# Reshaping a nanobody against a Mycolicibacterium SRPBCC protein

The target, all or one domain of an SRPBCC domain-containing protein from *Mycolicibacterium*: MYGLSPGQSTESQSIQIDSSAEVVWDLLTTIADIGGWYDDWDNVEHDESDQRCLGPGVGFRLVRDRRGRIETARCVVAVFDPPHRLGWIEDGPHGRTVSVDFHLEANPAGGTVLTLGKSF

The starting nanobody, numbered sequentially along its chain: EVQLQASGGGFVQPGGSLRLSCAASGYTFSFYIMGWFRQAPGKEREFVSAIGTFFPGNTYYADSVKGRFTISRDNSKNTVYLQMNSLRAEDTATYYCAPQRNRSTARNVDAVEYWGQGTQVTVSS

Modelled complex:
Amino acid sequence: MYGLSPGQSTESQSIQIDSSAEVVWDLLTTIADIGGWYDDWDNVEHDESDQRCLGPGVGFRLVRDRRGRIETARCVVAVFDPPHRLGWIEDGPHGRTVSVDFHLEANPAGGTVLTLGKSF
Amino acid sequence: EVQLQASGGGFVQPGGSLRLSCAASGYTFSFYIMGWFRQAPGKEREFVSAIGTFFPGNTYYADSVKGRFTISRDNSKNTVYLQMNSLRAEDTATYYCAPQRNRSTARNVDAVEYWGQGTQVTVSS
Repeated sequence: MYGLSPGQSTESQSIQIDSSAEVVWDLLTTIADIGGWYDDWDNVEHDESDQRCLGPGVGFRLVRDRRGRIETARCVVAVFDPPHRLGWIEDGPHGRTVSVDFHLEANPAGGTVLTLGKSF
Repeated sequence: EVQLQASGGGFVQPGGSLRLSCAASGYTFSFYIMGWFRQAPGKEREFVSAIGTFFPGNTYYADSVKGRFTISRDNSKNTVYLQMNSLRAEDTATYYCAPQRNRSTARNVDAVEYWGQGTQVTVSS
């Protein structure tokens, strides 16, 4: 809904995590760890070496090797509402822009439902 | 901290099948790349297979097992599986699971921070 335009392609996935939204938020926003859980990409590079966590307007780069070709995406945090919502814009290879949105909802059973949405 | 328990090993004839399980404790399981490694007697530990997180959860295989082994995960049970089909004598090894933080190092034995106990797979006629 938010950030979507008519005719845009969207993808959405949800997962239940047995942790509080605060714990999940800390994992999502630790920059050095993004390359480990965000599977389309191999590594993450930050703009500043002492920047540990995402915040409003924070930039980072995603890096991957596609059959010997190094590809990068420049990412900038666009939505930052801890611990409920995180979003960034990926300016990727071939001029492609992807909006990435994470939504965290407390599960009545004591965990978190994490939803990832992507818009192209 | 994550504790890992590999199980499901056993004795099997060539051509047979086994399914290995790796149960993890810890609330961060869904954020780790999970890998299977193995060590045959007298050899170095080597990469077998890995599965990414939930976004999008890509799978990776060593060439020697591709097409015969299938890795999967169930995040609701904090468990990763390795379905091993068409087993051969050279698959005999102790199998270990390990979490990885970075996809670029997921195949690298030396990047594993700690090893749990493994499960023995023996393929013999």

Every structure here was predicted, and every verdict on binding came from scoring those predicted interfaces rather than from measurement.

## 1. Phe31 and Phe55

The first mutant changed the nanobody's phenylalanine 31 to threonine and phenylalanine 55 to lysine. It was a poorer predicted binder than the starting design, which remained the baseline.

Phe31, in CDR1, had rested against the target's Ile17, Val24, Leu27, Leu28 and Trp37. Phe55, in CDR2, had met target Gln13, Trp37, Leu114 and Leu116. The mutant had no reliable pose, plausibly because polar side chains suit these greasy surfaces badly.

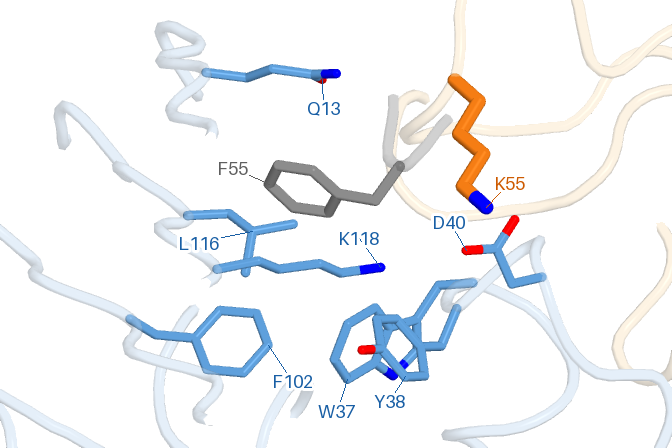
Phenylalanine 55 to lysine near target Gln13, Trp37 and Leu116, with the mutant laid onto the earlier pose (old side chain gray, new orange, target blue). The close-ups each come from a single predicted structure, whose polar contacts are dashed; only those that persist from model to model count as bonds in the text.

## 2. Phe31, Gly52 and Phe54

Changing phenylalanine 31 to leucine, glycine 52 to lysine and phenylalanine 54 to leucine left computed binding about level. The baseline stood.

Leu31 kept only the target's Ile17 and Leu27, while Leu54 retained Ile15 and Leu114 and added Trp37. Where Gly52 had merely grazed target Asp39, lysine hydrogen-bonded to the backbone of Gly35, Tyr38, Asp39 and Trp41. The nanobody's Thr53 lost its contacts, however, so gains and losses may have cancelled.

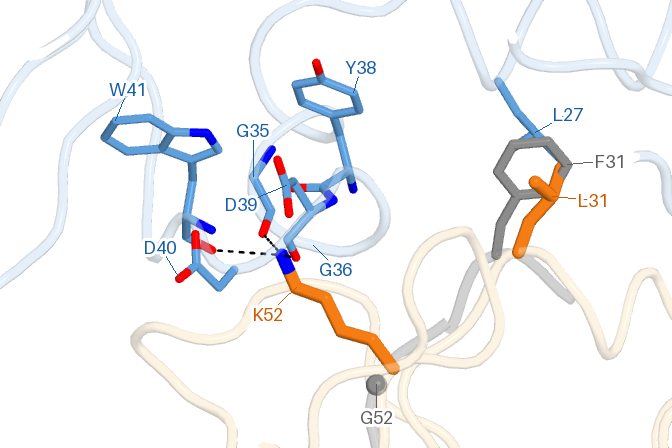
Phenylalanine 31 to leucine and glycine 52 to lysine, with target Leu27, Gly35, Tyr38, Asp39 and Trp41.

## 3. Thr53 and Arg103

With threonine 53 changed to arginine and arginine 103 to serine, computed binding went down.

Thr53 had packed against target Trp37 and hydrogen-bonded to it and Asp39. Arg103, in CDR3, had formed a salt bridge with target Asp42. No trustworthy pose emerged. Crowding at position 53 or the removal of that charge pair could explain it.

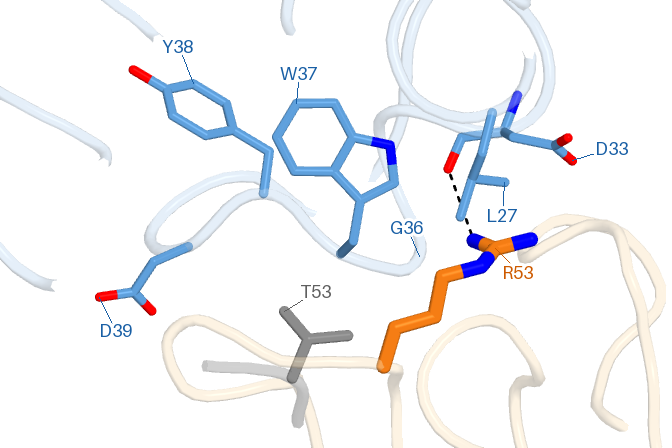
Threonine 53 to arginine beside target Gly36, Trp37 and Asp39.

## 4. Phe54 and Asn58

This mutant took phenylalanine 54 to lysine and asparagine 58 to glycine. It was inferior by the score.

Its placement was uncertain. Asn58 had only brushed target Asp39, so the likelier cause was putting a charge where Phe54 had covered the target's hydrophobic Ile15 and Leu114.

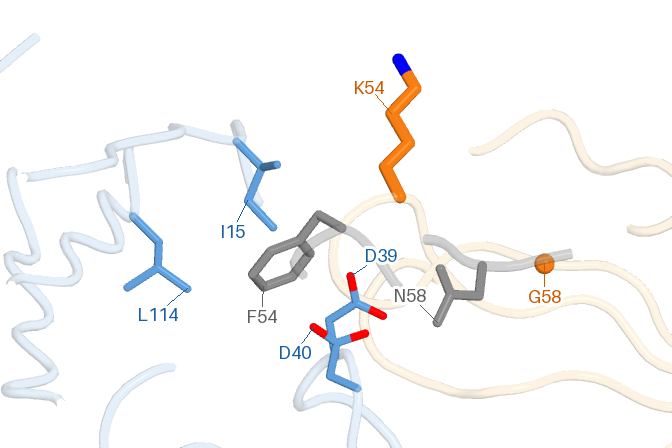
Phenylalanine 54 to lysine and asparagine 58 to glycine, with target Ile15, Asp39, Asp40 and Leu114.

## 5. Phe31, Pro56 and Asn102

Changing phenylalanine 31 to glycine, proline 56 to isoleucine and asparagine 102 to glycine gave a poorer predicted binder.

Pro56 had leaned on target Asp40, and Asn102 had made only glancing contacts. Glycine at 31 removed the whole ring from the target's hydrophobic patch, a plausible reason why the complex could not be modelled with confidence.

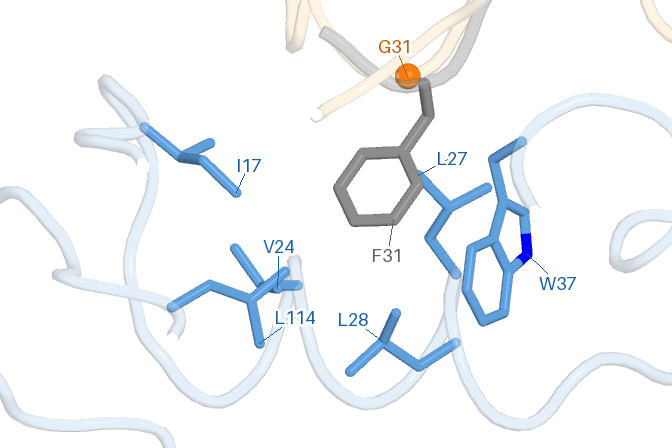
Phenylalanine 31 to glycine, facing target Ile17, Val24, Leu27, Leu28 and Trp37.

## 6. Tyr27, Ser30, Phe54 and Pro56

The changes were tyrosine 27 to serine, serine 30 to glycine, phenylalanine 54 to leucine and proline 56 to arginine. By the score, the mutant roughly tied the baseline and was not kept.

In CDR1, Ser27 hydrogen-bonded to target Ser19 but gave up the tyrosine's contact with Val23, and position 30 lost its faint contacts. Leu54 traded target Leu114 for Trp37, and Arg56 made a salt bridge with Asp40. Hydrogen bonds from the nanobody's Thr53 and Gly57 disappeared, perhaps offsetting the new ones.

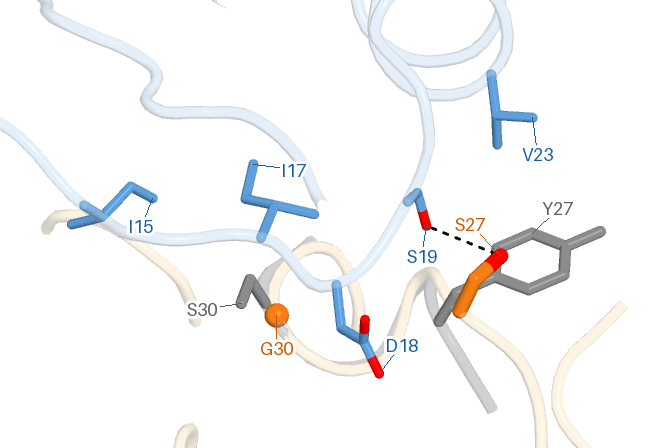
Tyrosine 27 to serine and serine 30 to glycine near target Ile17, Ser19 and Val23.

## 7. Gly52 and Gly57

Glycine 52 went to leucine and glycine 57 to aspartate. Computed binding fell.

Both glycines had been next to target Asp39, with Gly57 bonding to it through its backbone. The mutant found no dependable pose. Aspartate may have been repelled by this acidic loop, and leucine could not offer the side-chain hydrogen bonds that lysine had made from position 52.

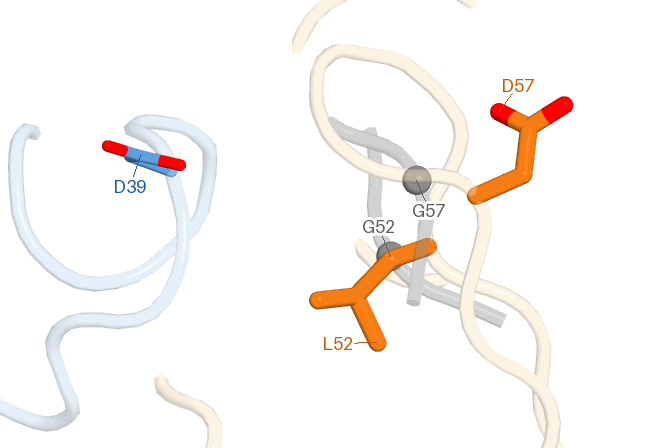
Glycine 57 to aspartate and glycine 52 to leucine around target Asp39.

## 8. Thr53 and Gly57

Changing threonine 53 to alanine and glycine 57 to leucine gave a better predicted binder, and it became the baseline.

Ala53 still touched target Trp37 but lacked the threonine's hydrogen bonds, and Leu57 made no lasting contact. The nanobody's Arg103 also lost its salt bridge to Asp42. Its Phe54 did gain packing against Trp37, which hints at a snugger hydrophobic fit, but the contacts do not fully explain the result.

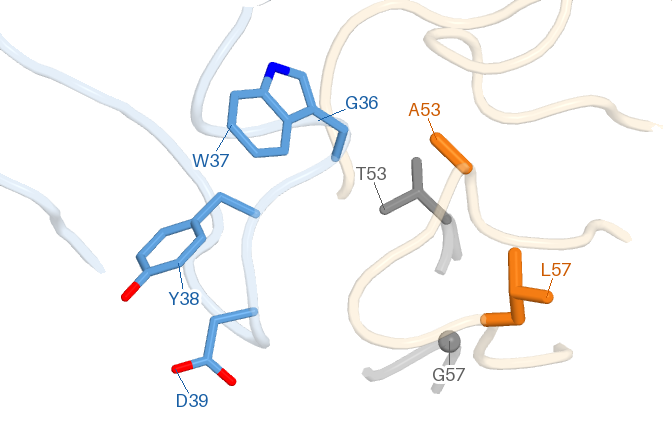
Threonine 53 to alanine and glycine 57 to leucine along target Gly36, Trp37, Tyr38 and Asp39.

## 9. Phe31, Phe54 and Asn102

Next came phenylalanine 31 to leucine, phenylalanine 54 to isoleucine and asparagine 102 to lysine. The mutant was inferior to the new baseline by the score.

No convincing pose was found. Leu31 had been tolerated in mutant 2, so suspicion fell on the other changes. Isoleucine, branched close to the backbone, may have fitted poorly against target Ile15, Trp37 and Leu114, or lysine may have disturbed CDR3.

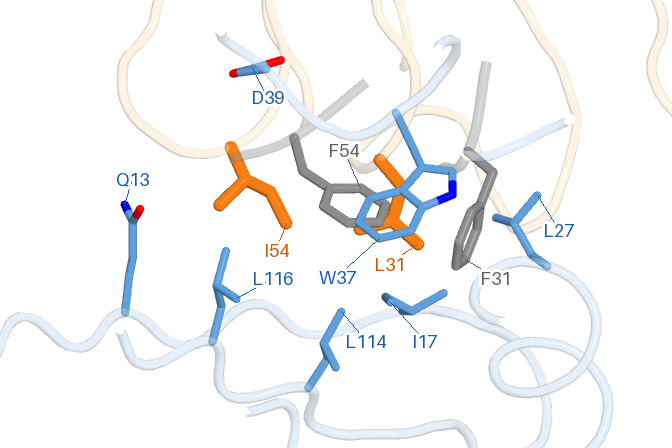
Phenylalanine 31 to leucine and phenylalanine 54 to isoleucine, with target Ile17, Leu27, Trp37 and Leu114.

## 10. Phe54 and Asn58

Computed binding barely moved when phenylalanine 54 was changed to leucine and asparagine 58 to threonine. Neither change was kept.

Leu54 held on to target Ile15 and Trp37 but not Leu114, suggesting that a ring was optional here. Position 58 had no consistent contact before or after.

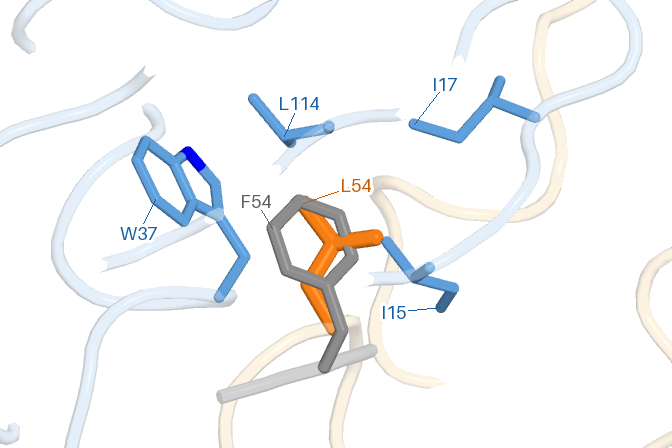
Phenylalanine 54 to leucine among target Ile15, Ile17, Trp37 and Leu114.

## 11. Phe31, Ala53, Arg101 and Asn102

This mutant combined phenylalanine 31 to tyrosine, alanine 53 to glycine, arginine 101 to histidine and asparagine 102 to proline. It was a poorer predicted binder.

Its pose was unreliable, and any change could have contributed. Tyrosine added a hydroxyl at a hydrophobic site, glycine removed the methyl against target Trp37, histidine was ill suited to replace Arg101's salt bridge with target Asp33, and proline constrained CDR3.

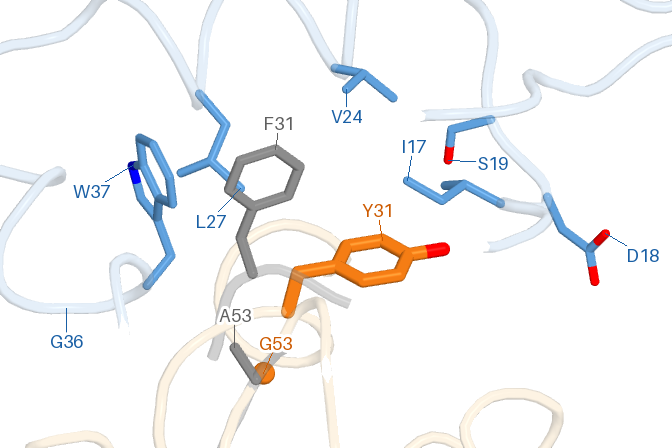
Phenylalanine 31 to tyrosine and alanine 53 to glycine near target Ile17, Val24, Leu27 and Trp37.

## 12. Ala53, Phe55, Pro56 and Arg103

With alanine 53 changed to leucine, phenylalanine 55 to tyrosine, proline 56 to isoleucine and arginine 103 to histidine, computed binding dropped sharply.

In the baseline, Ala53 and Phe55 both met target Trp37, Pro56 touched Asp39, and Arg103 bonded to the backbone of Asp39 and Trp41. The mutant could not be placed confidently. Extra bulk in CDR2 or histidine's shorter reach may have been responsible.

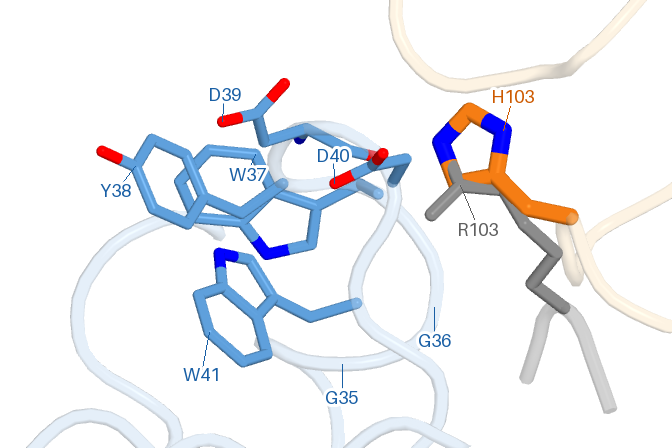
Arginine 103 to histidine beside target Asp39, Asp40 and Trp41.

## 13. Phe54 and Ser104

Changing phenylalanine 54 to tyrosine and serine 104 to aspartate gave a comparable predicted binder, leaving the baseline in place.

Tyr54 kept target Ile15 and reached Ile17, but left Trp37 and Leu114. Ser104 had packed against target Asp42, whereas Asp104 bonded to its backbone and to Asn43. The nanobody's Asn102 and Arg103 also gained contacts nearby, possibly balancing the lost packing.

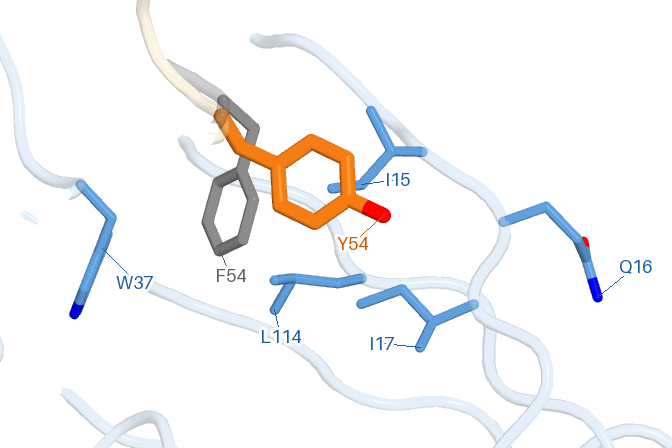
Phenylalanine 54 to tyrosine, with target Ile15, Ile17, Trp37 and Leu114.

## 14. Phe54 and Phe55

Phenylalanine 54 went to serine and phenylalanine 55 to histidine. The result was far inferior by the score.

Together these rings had covered the target's Ile15, Trp37, Leu114 and Leu116. More polar replacements probably left that surface poorly matched, and no credible pose remained.

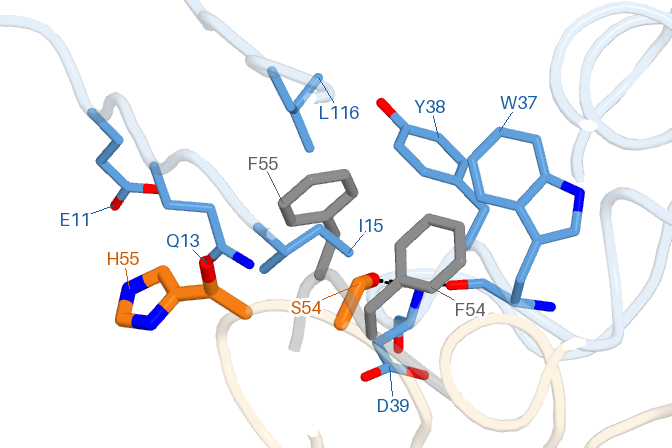
Phenylalanine 55 to histidine and phenylalanine 54 to serine near target Gln13, Ile15, Trp37 and Leu116.

## 15. Phe31 and Phe55

Changing phenylalanine 31 to tyrosine and phenylalanine 55 to isoleucine made a much poorer predicted binder.

Again the placement was uncertain. Isoleucine preserved the greasy character of position 55, so the ring's shape may matter against the target's strands and Trp37. The accompanying tyrosine prevented a firm conclusion.

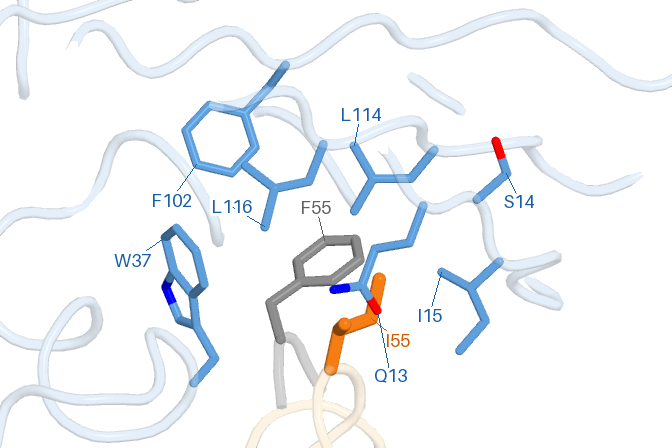
Phenylalanine 55 to isoleucine, facing target Gln13, Ile15, Trp37, Leu114 and Leu116.

## 16. Phe31 and Pro56

Here phenylalanine 31 became tyrosine and proline 56 became arginine, and computed binding went down.

The mutant lacked a reliable pose. Arg56, replacing a proline that touched target Asp39, had been tolerated in mutant 6, though on the earlier baseline. Tyr31 was therefore the stronger suspect, its hydroxyl perhaps unwelcome among the target's Ile17, Val24 and Leu28.

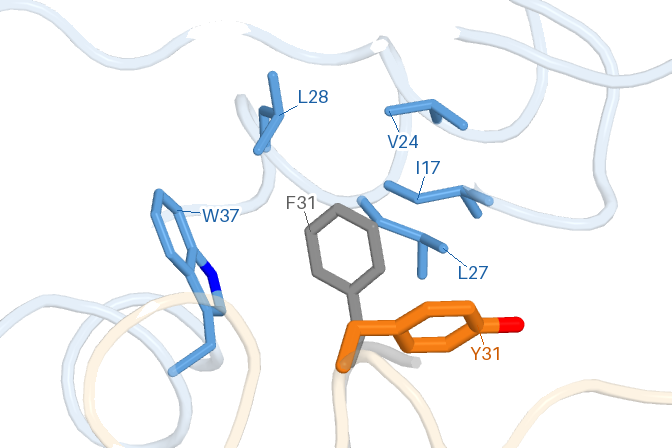
Phenylalanine 31 to tyrosine among target Ile17, Val24, Leu27, Leu28 and Trp37.

## 17. Gly52, Pro56 and Arg103

The changes were glycine 52 to lysine, proline 56 to glycine and arginine 103 to leucine. Computed binding rose sharply, and all three entered the baseline.

The pose shifted. Lys52 hydrogen-bonded to the target backbone at Gly35, Tyr38, Asp39 and Trp41, where glycine had made no stable contact. Gly56 exchanged the proline's packing against Asp39 for a backbone bond with Trp37. Leu103 gave up the arginine's hydrogen bonds and lay against target Gly35 and Asp42.

Elsewhere, the nanobody's Ala53 gained a backbone bond with target Gly36, while Phe31 lost Leu28 and Trp37. Lysine's positive amine suits backbone carbonyls, but it had brought no net gain in mutant 2, so it may have needed these neighbouring changes.

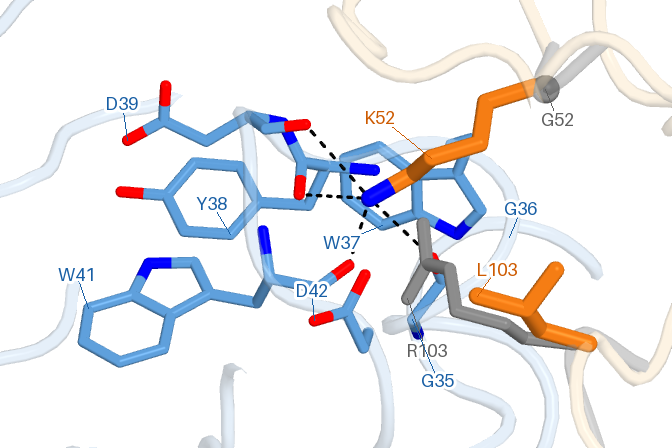
Arginine 103 to leucine and glycine 52 to lysine near target Gly35, Tyr38, Asp39, Trp41 and Asp42, with the old binder laid onto the new pose.

## 18. Phe31, Asn58, Leu103 and Val109

This mutant changed phenylalanine 31 to leucine, asparagine 58 to threonine, leucine 103 to serine and valine 109 to proline. It was superior by the score and replaced the baseline.

Leu31 kept target Ile17 and Leu27 but lost Val24. Thr58 retained the asparagine's bond to the Asp40 backbone and swapped Asp42 for hydrogen bonds with Asp39. Ser103 stayed against target Gly35 and bonded to Asn43 and the Asp42 backbone, which leucine's side chain could not do. Position 109 had no steady contact either way.

The nanobody's Thr28 also gained bonds to target Asp18 and Ser19, while Lys52 lost its bond to Asp39 and Phe54 left Ile15. Better polar pairing may explain the gain, though no change was isolated.

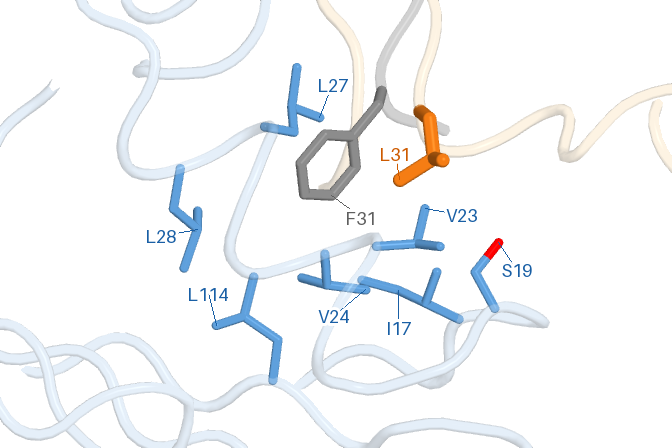
Phenylalanine 31 to leucine, with target Ile17, Val24, Leu27 and Leu28.

## The best design and what this target wants

Mutant 18 was the best overall, a far better predicted binder than the start, with a confidently modelled interface. It carried Leu31, Lys52, Ala53, Gly56, Leu57, Thr58, Ser103 and Pro109.

Its sequence: EVQLQASGGGFVQPGGSLRLSCAASGYTFSLYIMGWFRQAPGKEREFVSAIKAFFGLTTYYADSVKGRFTISRDNSKNTVYLQMNSLRAEDTATYYCAPQRNSSTARNPDAVEYWGQGTQVTVSS

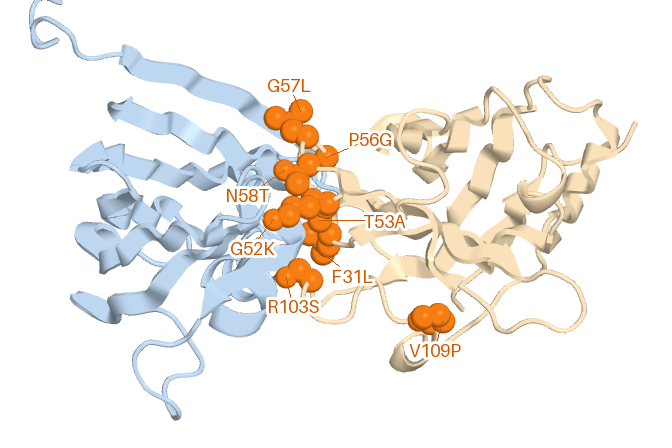
The final complex, with the target pale blue, the nanobody pale orange and side chains that differ from the start as orange spheres.

The predictions favored hydrophobic side chains at nanobody positions 31, 54 and 55, covering the target's Ile15, Ile17, Leu27, Trp37, Leu114 and Leu116. Phenylalanine or leucine served at 31. Position 54 ended as phenylalanine but tolerated leucine and tyrosine. Every mutant that replaced Phe55 scored lower, though always alongside other changes.

Along the target's Gly35 to Asn43 stretch, they favored hydrogen bonding, much of it to the backbone. That meant lysine at nanobody position 52, with small residues at 53 and 56, threonine at 58 and, in the shifted pose, serine at 103. At the edges, the nanobody's Arg101 paired with target Asp33, Thr28 with Asp18 and Ser19, and framework Tyr60 with Asp42.

With the caution that changes always came in groups, the predictions argued against tyrosine, threonine or glycine at nanobody position 31, lysine, serine or isoleucine at 54, bulk at 53, and aspartate at 57 beside the target's acidic loop.